# Tuning a nanobody against a terminal repeat-encoded protein

The target is a terminal repeat-encoded protein, or possibly one domain of it. Its binding site spans helices, strands and loops, mixing aromatic side chains with many acidic ones.

Target sequence: MIKERITNILKRMTFEYFKVTEIDNNLPDMVEAEITNMITKQKHYIYFPYDMLERWYSYQNLKYNLVKEYILNNISEDYYSLKEDVWSNK

Starting nanobody: QVQLVESGGGLVQAGGSLRLSCAASGRTHYILIYGWFRQAPGKEREFVAAIKKKRGTTYYADSVKGRFTISRDNAKNTVYLQMNSLKPEDTAVYYCAARVNYLNVYDEEDYYYWGQGTQVTVSS

A model of the two together, with the target as the first chain:
Amino acid sequence: MIKERITNILKRMTFEYFKVTEIDNNLPDMVEAEITNMITKQKHYIYFPYDMLERWYSYQNLKYNLVKEYILNNISEDYYSLKEDVWSNK
Amino acid sequence: QVQLVESGGGLVQAGGSLRLSCAASGRTHYILIYGWFRQAPGKEREFVAAIKKKRGTTYYADSVKGRFTISRDNAKNTVYLQMNSLKPEDTAVYYCAARVNYLNVYDEEDYYYWGQGTQVTVSS
């Protein structure tokens, strides 16, 4: 249920300069979203732990704008990604 | 997927020092922030310190500012808490914690991986 809710929100999410290019909801304890900067082609990996999503849902509904602000906040902090496999991170 | 193991706790006299270590293993690239929390007998668990893994920005509870220093060694996937000028009030189980997002560092509910804890006892 919470997995399906976050997946559906991510599928419809839009940004001015970013795009959700991949969603991995097969991880055991979280959903991973790949967000691509459509100008630089840099990729960001944003994590949605199920425990966090359930807590958000219990305090307030899981809303589009809450998810969007979480994504944008985490992108701004992810300036120096240490993940391999993204050639734009070198 | 991430395991955290604390070490370095023990018994120390007031005014003394201890250095806690927390070794992270597993998929440590998920980790964005390390934190230390503590729980004294009969009290709620409380925030002690946090450090951003990538940038190294540090945060401290007011009760430990100037006495405790958090640091990390990313090559070893290890975070440290240097505790100086220890007081009996610092007696607690100290927990290492880690999170995969950049939210408010003070809220223990946002830390998703936890160690088993290490006892620190400060005698007067």

Every structure and effect on binding here is a computer model's estimate, and none has been measured. Numbering runs sequentially along each chain, without an antibody scheme.

The nanobody starts out gripping mainly through CDR3, its third binding loop, with help from CDR1 and CDR2. Each design alters the parent sequence, meaning the best one so far, and only improvements carry forward.

## N101Y and Y102D

Does pairing N101Y with Y102D damage binding? It does; predicted binding suffers. In the parent's CDR3, Asn101 hydrogen-bonds to target Tyr70, while Tyr102 rests against target Asn74, Glu77 and Asp78. The variant cannot be placed reliably, perhaps partly because aspartate brings negative charge to an acidic patch.

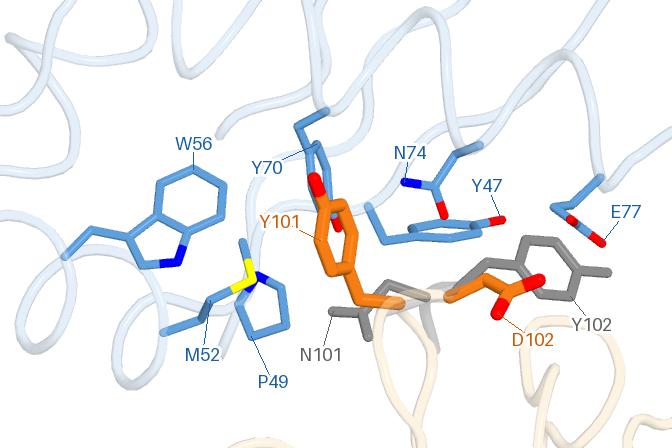
N101Y and Y102D laid onto the parent's pose, with old side chains gray, new ones orange and target residues, including Tyr70, Asn74 and Glu77, blue. The close-ups each come from a single predicted structure, whose polar contacts are dashed; the description keeps to bonds found in a majority of the models.

## D110E

What does D110E do to affinity? It raises it, in the model. Both acids form a salt bridge from CDR3 to target Arg55, so the contact alone doesn't explain the gain, though glutamate's extra carbon may allow a more comfortable reach. Glu110 joins the parent sequence.

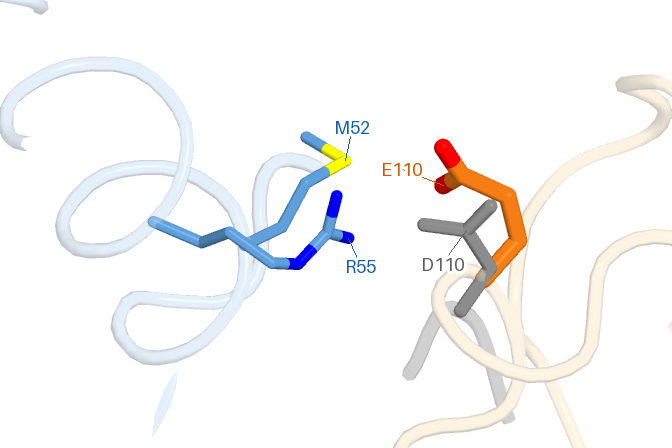
D110E beside target Met52 and Arg55.

## N101G and Y102W

What affinity change is expected from N101G with Y102W? A large decrease. Glycine removes the side chain that lies against target Tyr70 and may loosen the loop, while tryptophan needs more room beside target Glu77 and Asp78. With no dependable pose, either could be responsible.

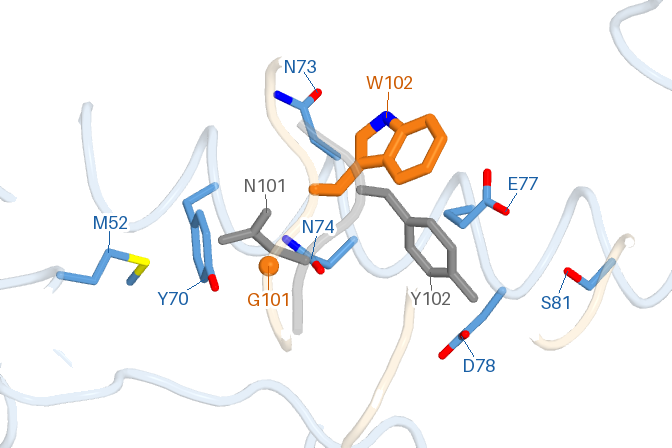
N101G and Y102W near target Tyr70, Asn74, Glu77 and Asp78.

## Y102F

Is Y102F a downgrade from the parent sequence? Yes, a predicted downgrade. Binder Tyr102 has a backbone hydrogen bond with target Asn74 and leans on target Glu77 and Asp78. Phenylalanine lacks only the hydroxyl, yet the pose becomes uncertain, suggesting that a polar tip suits this acidic surface.

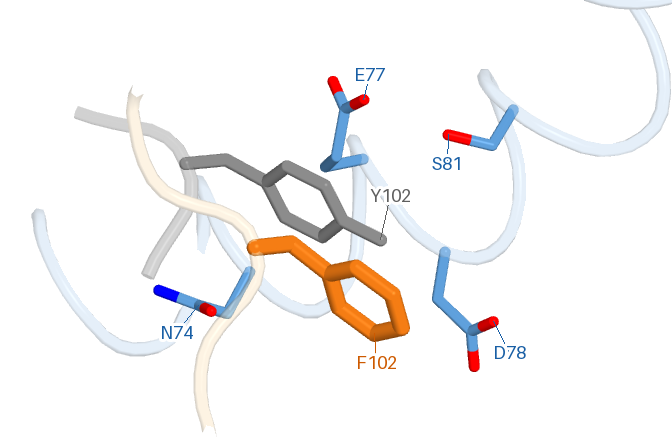
Y102F with target Asn74, Glu77, Asp78 and Ser81.

## K52Y, E110F and Y112E

Do K52Y, E110F and Y112E together harm binding? They do, and modelled binding suffers badly. The swaps remove the charges behind the salt bridges from binder Lys52 to target Glu77 and from binder Glu110 to target Arg55. They also take away the binder's Tyr112 ring, which covers target Pro49, Asp51 and Met52. No clear pose emerges, and these losses can't be separated.

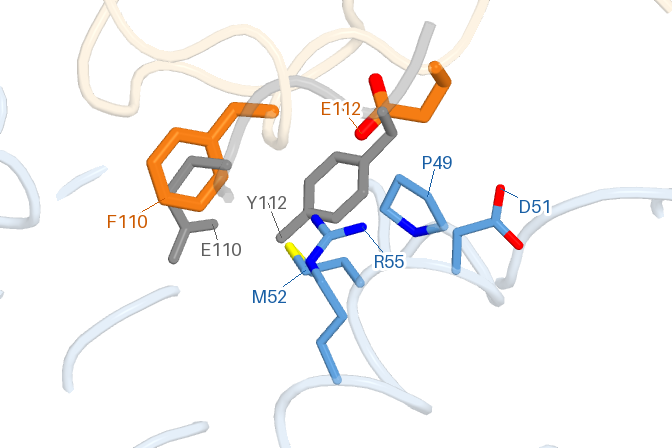
E110F and Y112E near target Pro49, Asp51, Met52 and Arg55.

## V100L, L103V and Y112W

What do V100L, L103V and Y112W do to affinity? They sharply lower the prediction. In the parent, Val100 sits on target Tyr47 and Pro49, Leu103 on target Tyr70, and Tyr112 around target Pro49. The replacements are all hydrophobic, so size and shape are the likelier trouble, although the variant's placement is too doubtful to tell.

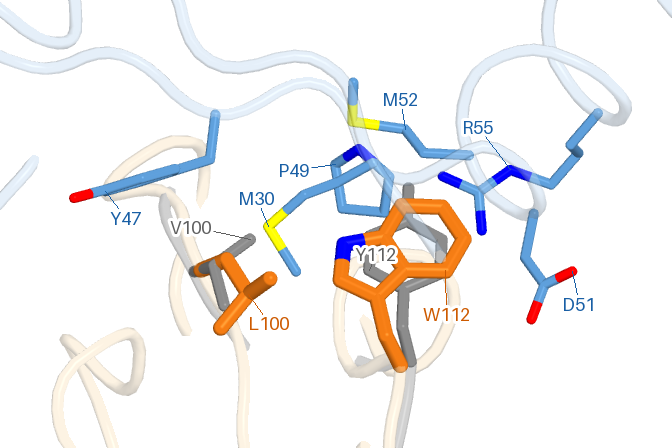
V100L and Y112W near target Met30, Tyr47, Pro49 and Met52.

## Y112D

How is affinity expected to change with Y112D? It falls. Besides covering target Pro49, Asp51 and Met52, binder Tyr112 hydrogen-bonds to target Arg55. Aspartate might pair with that arginine, but the model finds no convincing arrangement. A short acid is probably a poor partner for proline and methionine, especially beside another acid.

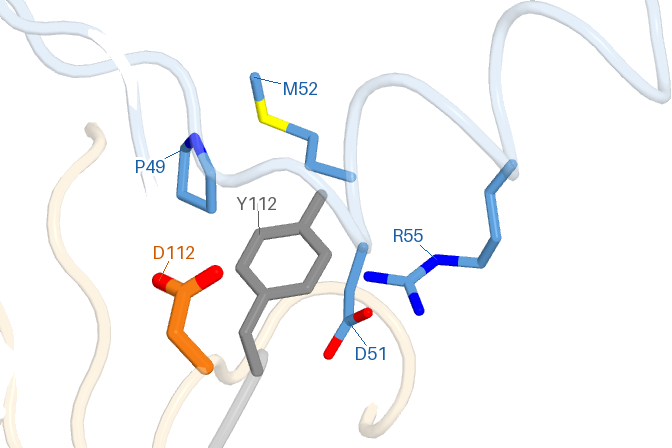
Y112D with target Pro49, Asp51, Met52 and Arg55.

## N101R

Should N101R count as a downgrade? Yes, a large one by prediction. The binder's compact Asn101 fits against target Tyr70, and with arginine the complex has no trustworthy pose. Positive charge might seem suited to an acidic target, but this spot may lack room for so long a side chain.

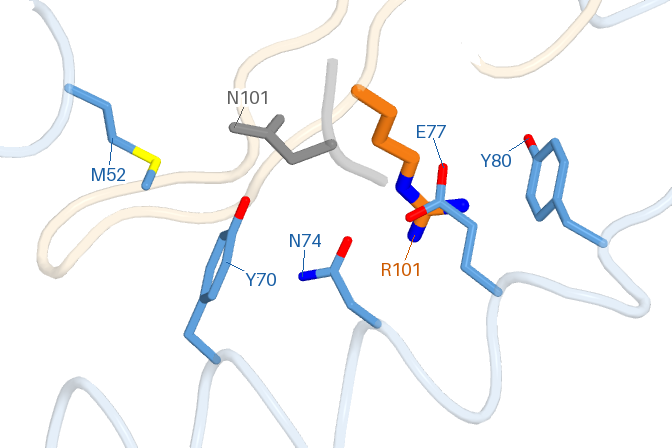
N101R near target Met52, Tyr70, Asn74 and Glu77.

## N101D and Y112R

Does N101D with Y112R weaken binding? The model says it does. Aspartate keeps asparagine's size but puts a charge by target Tyr70, while arginine replaces the ring whose hydroxyl bonds to target Arg55. Either charge could be unwelcome, though the new contacts remain unresolved.

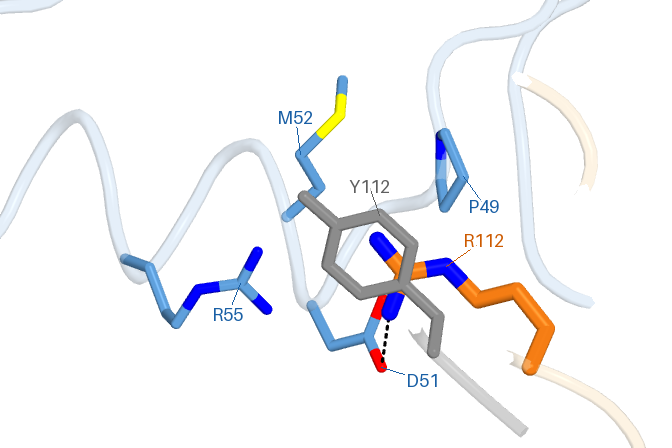
Y112R beside target Pro49, Asp51, Met52 and Arg55.

## Y30L and Y102E

What happens to affinity with Y30L and Y102E? It is predicted to drop steeply. Tyr30, in CDR1, lies across target Leu27, Met30 and Tyr47, a surface that leucine could plausibly suit. Glutamate at binder position 102 is more suspect, since it would face target Glu77 and Asp78, but there is no reliable pose to check.

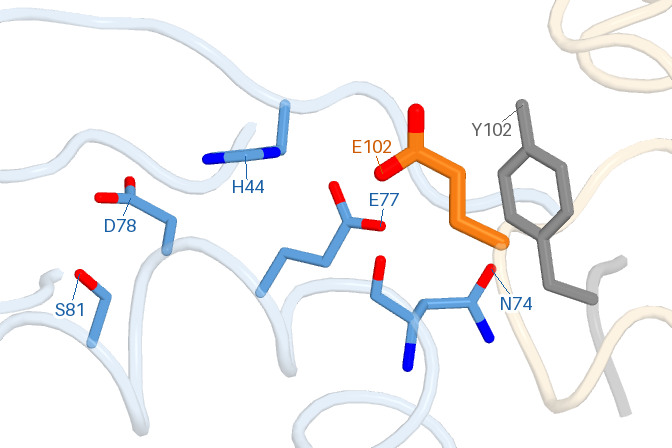
Y102E near target Asn74, Glu77, Asp78 and Ser81.

## R55H and E109R

What affinity change is expected from R55H with E109R? An increase. The binder's own Arg55, in CDR2, touches target Tyr80 and forms a salt bridge with target Glu84, whereas histidine only grazes target Glu77, Asp78 and Ser81. Binder position 109 gives up a salt bridge and a backbone hydrogen bond with the target's Arg55, placing a like charge nearby instead.

These contacts look poorer and don't explain the improvement. Both swaps carry forward.

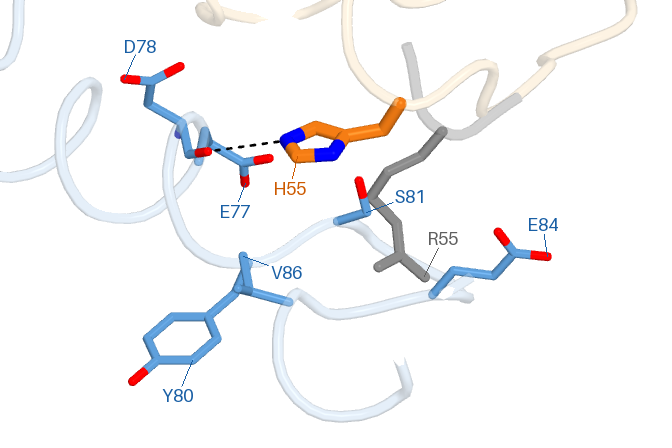
The binder's R55H among target Glu77, Asp78, Tyr80, Ser81 and Glu84.

## Y30R, L32K and Y112V

Is the design with Y30R, L32K and Y112V a step down? No, it is a predicted step up, and all three swaps stay. Binder Lys32 forms a salt bridge with target Asp78, where leucine had no lasting contact. The other positions cover less than before: Arg30 keeps target Tyr47, and Val112 keeps target Pro49 while losing the hydrogen bond to target Arg55.

The nanobody also shifts. Its Lys52 and Lys54 gain hydrogen bonds to the target backbone at Leu82 and Asp78, respectively, and its Leu103 reaches target Met52. Meanwhile its Tyr102 leaves target Asp78, and its Tyr113 loses a hydrogen bond to target Asp29. Added positive charge may suit the acidic site, but no single swap can take the credit.

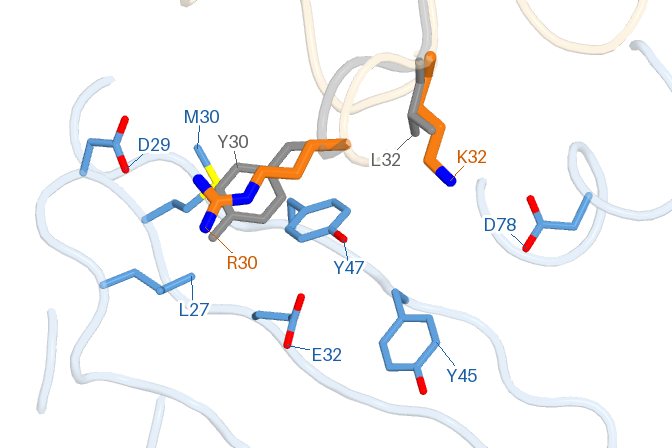
Y30R and L32K with target Leu27, Met30, Tyr47 and Asp78.

## L103F and Y113F

Do L103F and Y113F damage binding? They don't; computed binding improves, and both enter the parent sequence. Binder Leu103 contacts target Met52, Tyr70 and Trp87, while phenylalanine keeps Trp87 and trades the others for Asn73, Glu77 and Asp85. Binder position 113 merely brushes target Asp29 and Met30 with either ring. That points to aromatic packing at 103, although neither swap is tested alone.

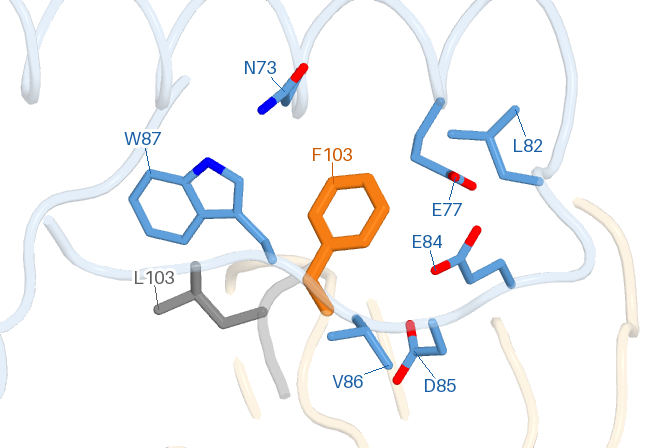
L103F among target Asn73, Glu77, Asp85 and Trp87.

## Y102G and N104W

What do Y102G and N104W do to affinity? They lower it greatly in the model, leaving no settled pose. Binder Tyr102 and Asn104 have backbone hydrogen bonds with target Asn74 and Asp85, respectively. Such bonds depend on loop shape, which flexible glycine or bulky tryptophan could disturb. Glycine also removes the ring lying against target Asn74 and Glu77.

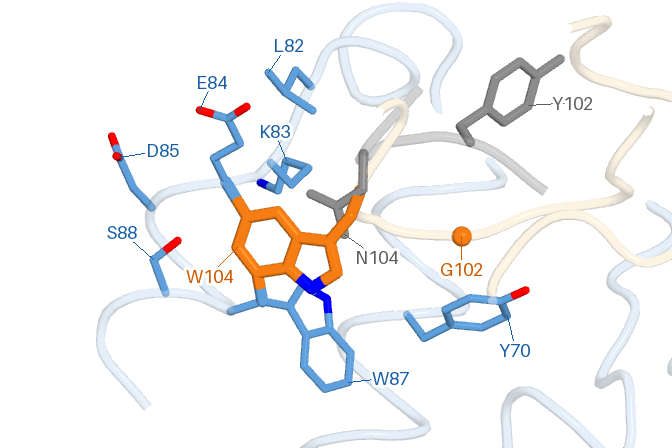
Y102G and N104W with target Tyr70, Leu82, Asp85 and Trp87.

## F103L, E110N and V112F

What is the expected effect of F103L, E110N and V112F on affinity? A large decrease. Binder Leu103 touches target Tyr70 and Trp87, giving up phenylalanine's wider reach, and neutral Asn110 holds target Arg55 by a hydrogen bond in place of a salt bridge. These losses may outweigh the additions: binder Phe112 reaches target Asp51 as well as Pro49, and binder Tyr102 gains a backbone hydrogen bond with target Asn73.

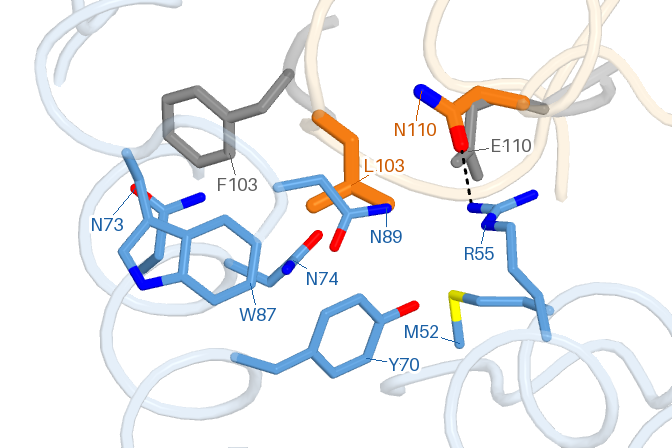
F103L and E110N with target Arg55, Tyr70, Asn73 and Trp87.

## N101R in the updated parent sequence

Is N101R a downgrade in this changed setting? Yes, the prediction is far worse. Binder Asn101 here both rests on target Tyr70 and hydrogen-bonds to it, and the arginine variant can't be positioned with any certainty. The same result in two backgrounds suggests a local problem of size or charge.

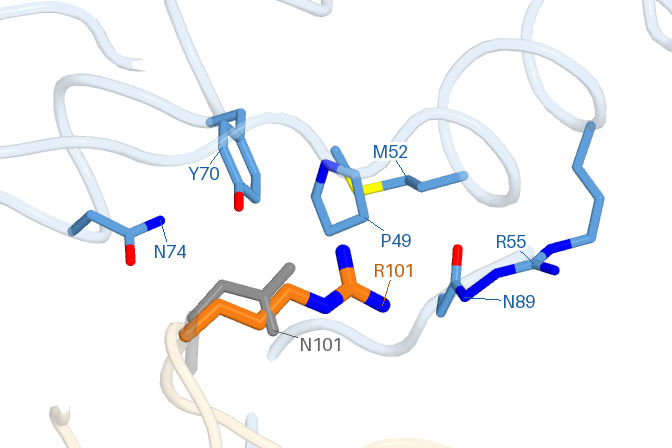
N101R near target Pro49, Met52, Arg55 and Tyr70.

## The resulting nanobody

The best design is the one that adds L103F and Y113F, on top of Y30R, L32K, R55H, E109R, D110E and Y112V. It is predicted to bind far better than the starting nanobody, with moderate confidence in the modelled interface.

Final sequence: QVQLVESGGGLVQAGGSLRLSCAASGRTHRIKIYGWFRQAPGKEREFVAAIKKKHGTTYYADSVKGRFTISRDNAKNTVYLQMNSLKPEDTAVYYCAARVNYFNVYDEREYVFWGQGTQVTVSS

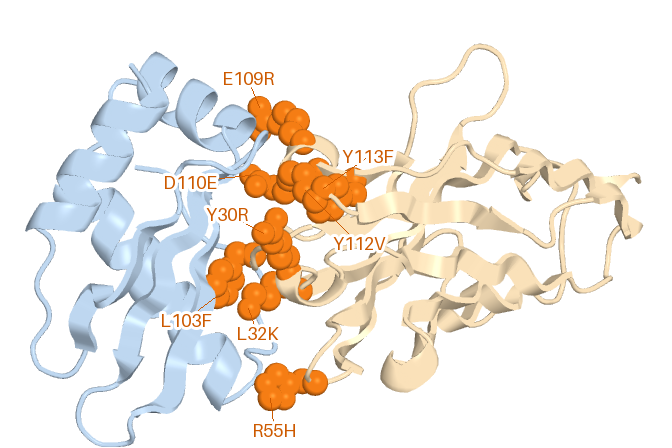
The whole final complex, with the target pale blue, the binder pale orange and side chains that differ from the start as orange spheres.

## What this target wants

The predictions favor an interface carried by CDR3: compact Val100 on target Tyr47 and Pro49, small, neutral Asn101 on target Tyr70, and Tyr102, hydroxyl included, on target Asn74 and Glu77. Aromatic Phe103 appears to suit target Trp87, while binder Asn104 and Val105 add backbone hydrogen bonds with target Asp85. For reaching target Arg55 from position 110, glutamate beats aspartate, the only gain traced to a single swap. Binder position 112 can manage with a small hydrophobic side chain on target Pro49.

Around that core, the predictions favor basic and polar residues. In the final model, binder Lys52, Lys54 and His55 engage the target from Glu77 to Leu82. Binder Arg30 and Lys32 lie on target Tyr47, with Lys32 no longer making its salt bridge.

The swaps to avoid most clearly are arginine at binder position 101, phenylalanine at 102 and aspartate at 112, each of which lowers predicted binding on its own. More broadly, every design that replaces Asn101 or Tyr102, or removes the acid at 110, fares worse.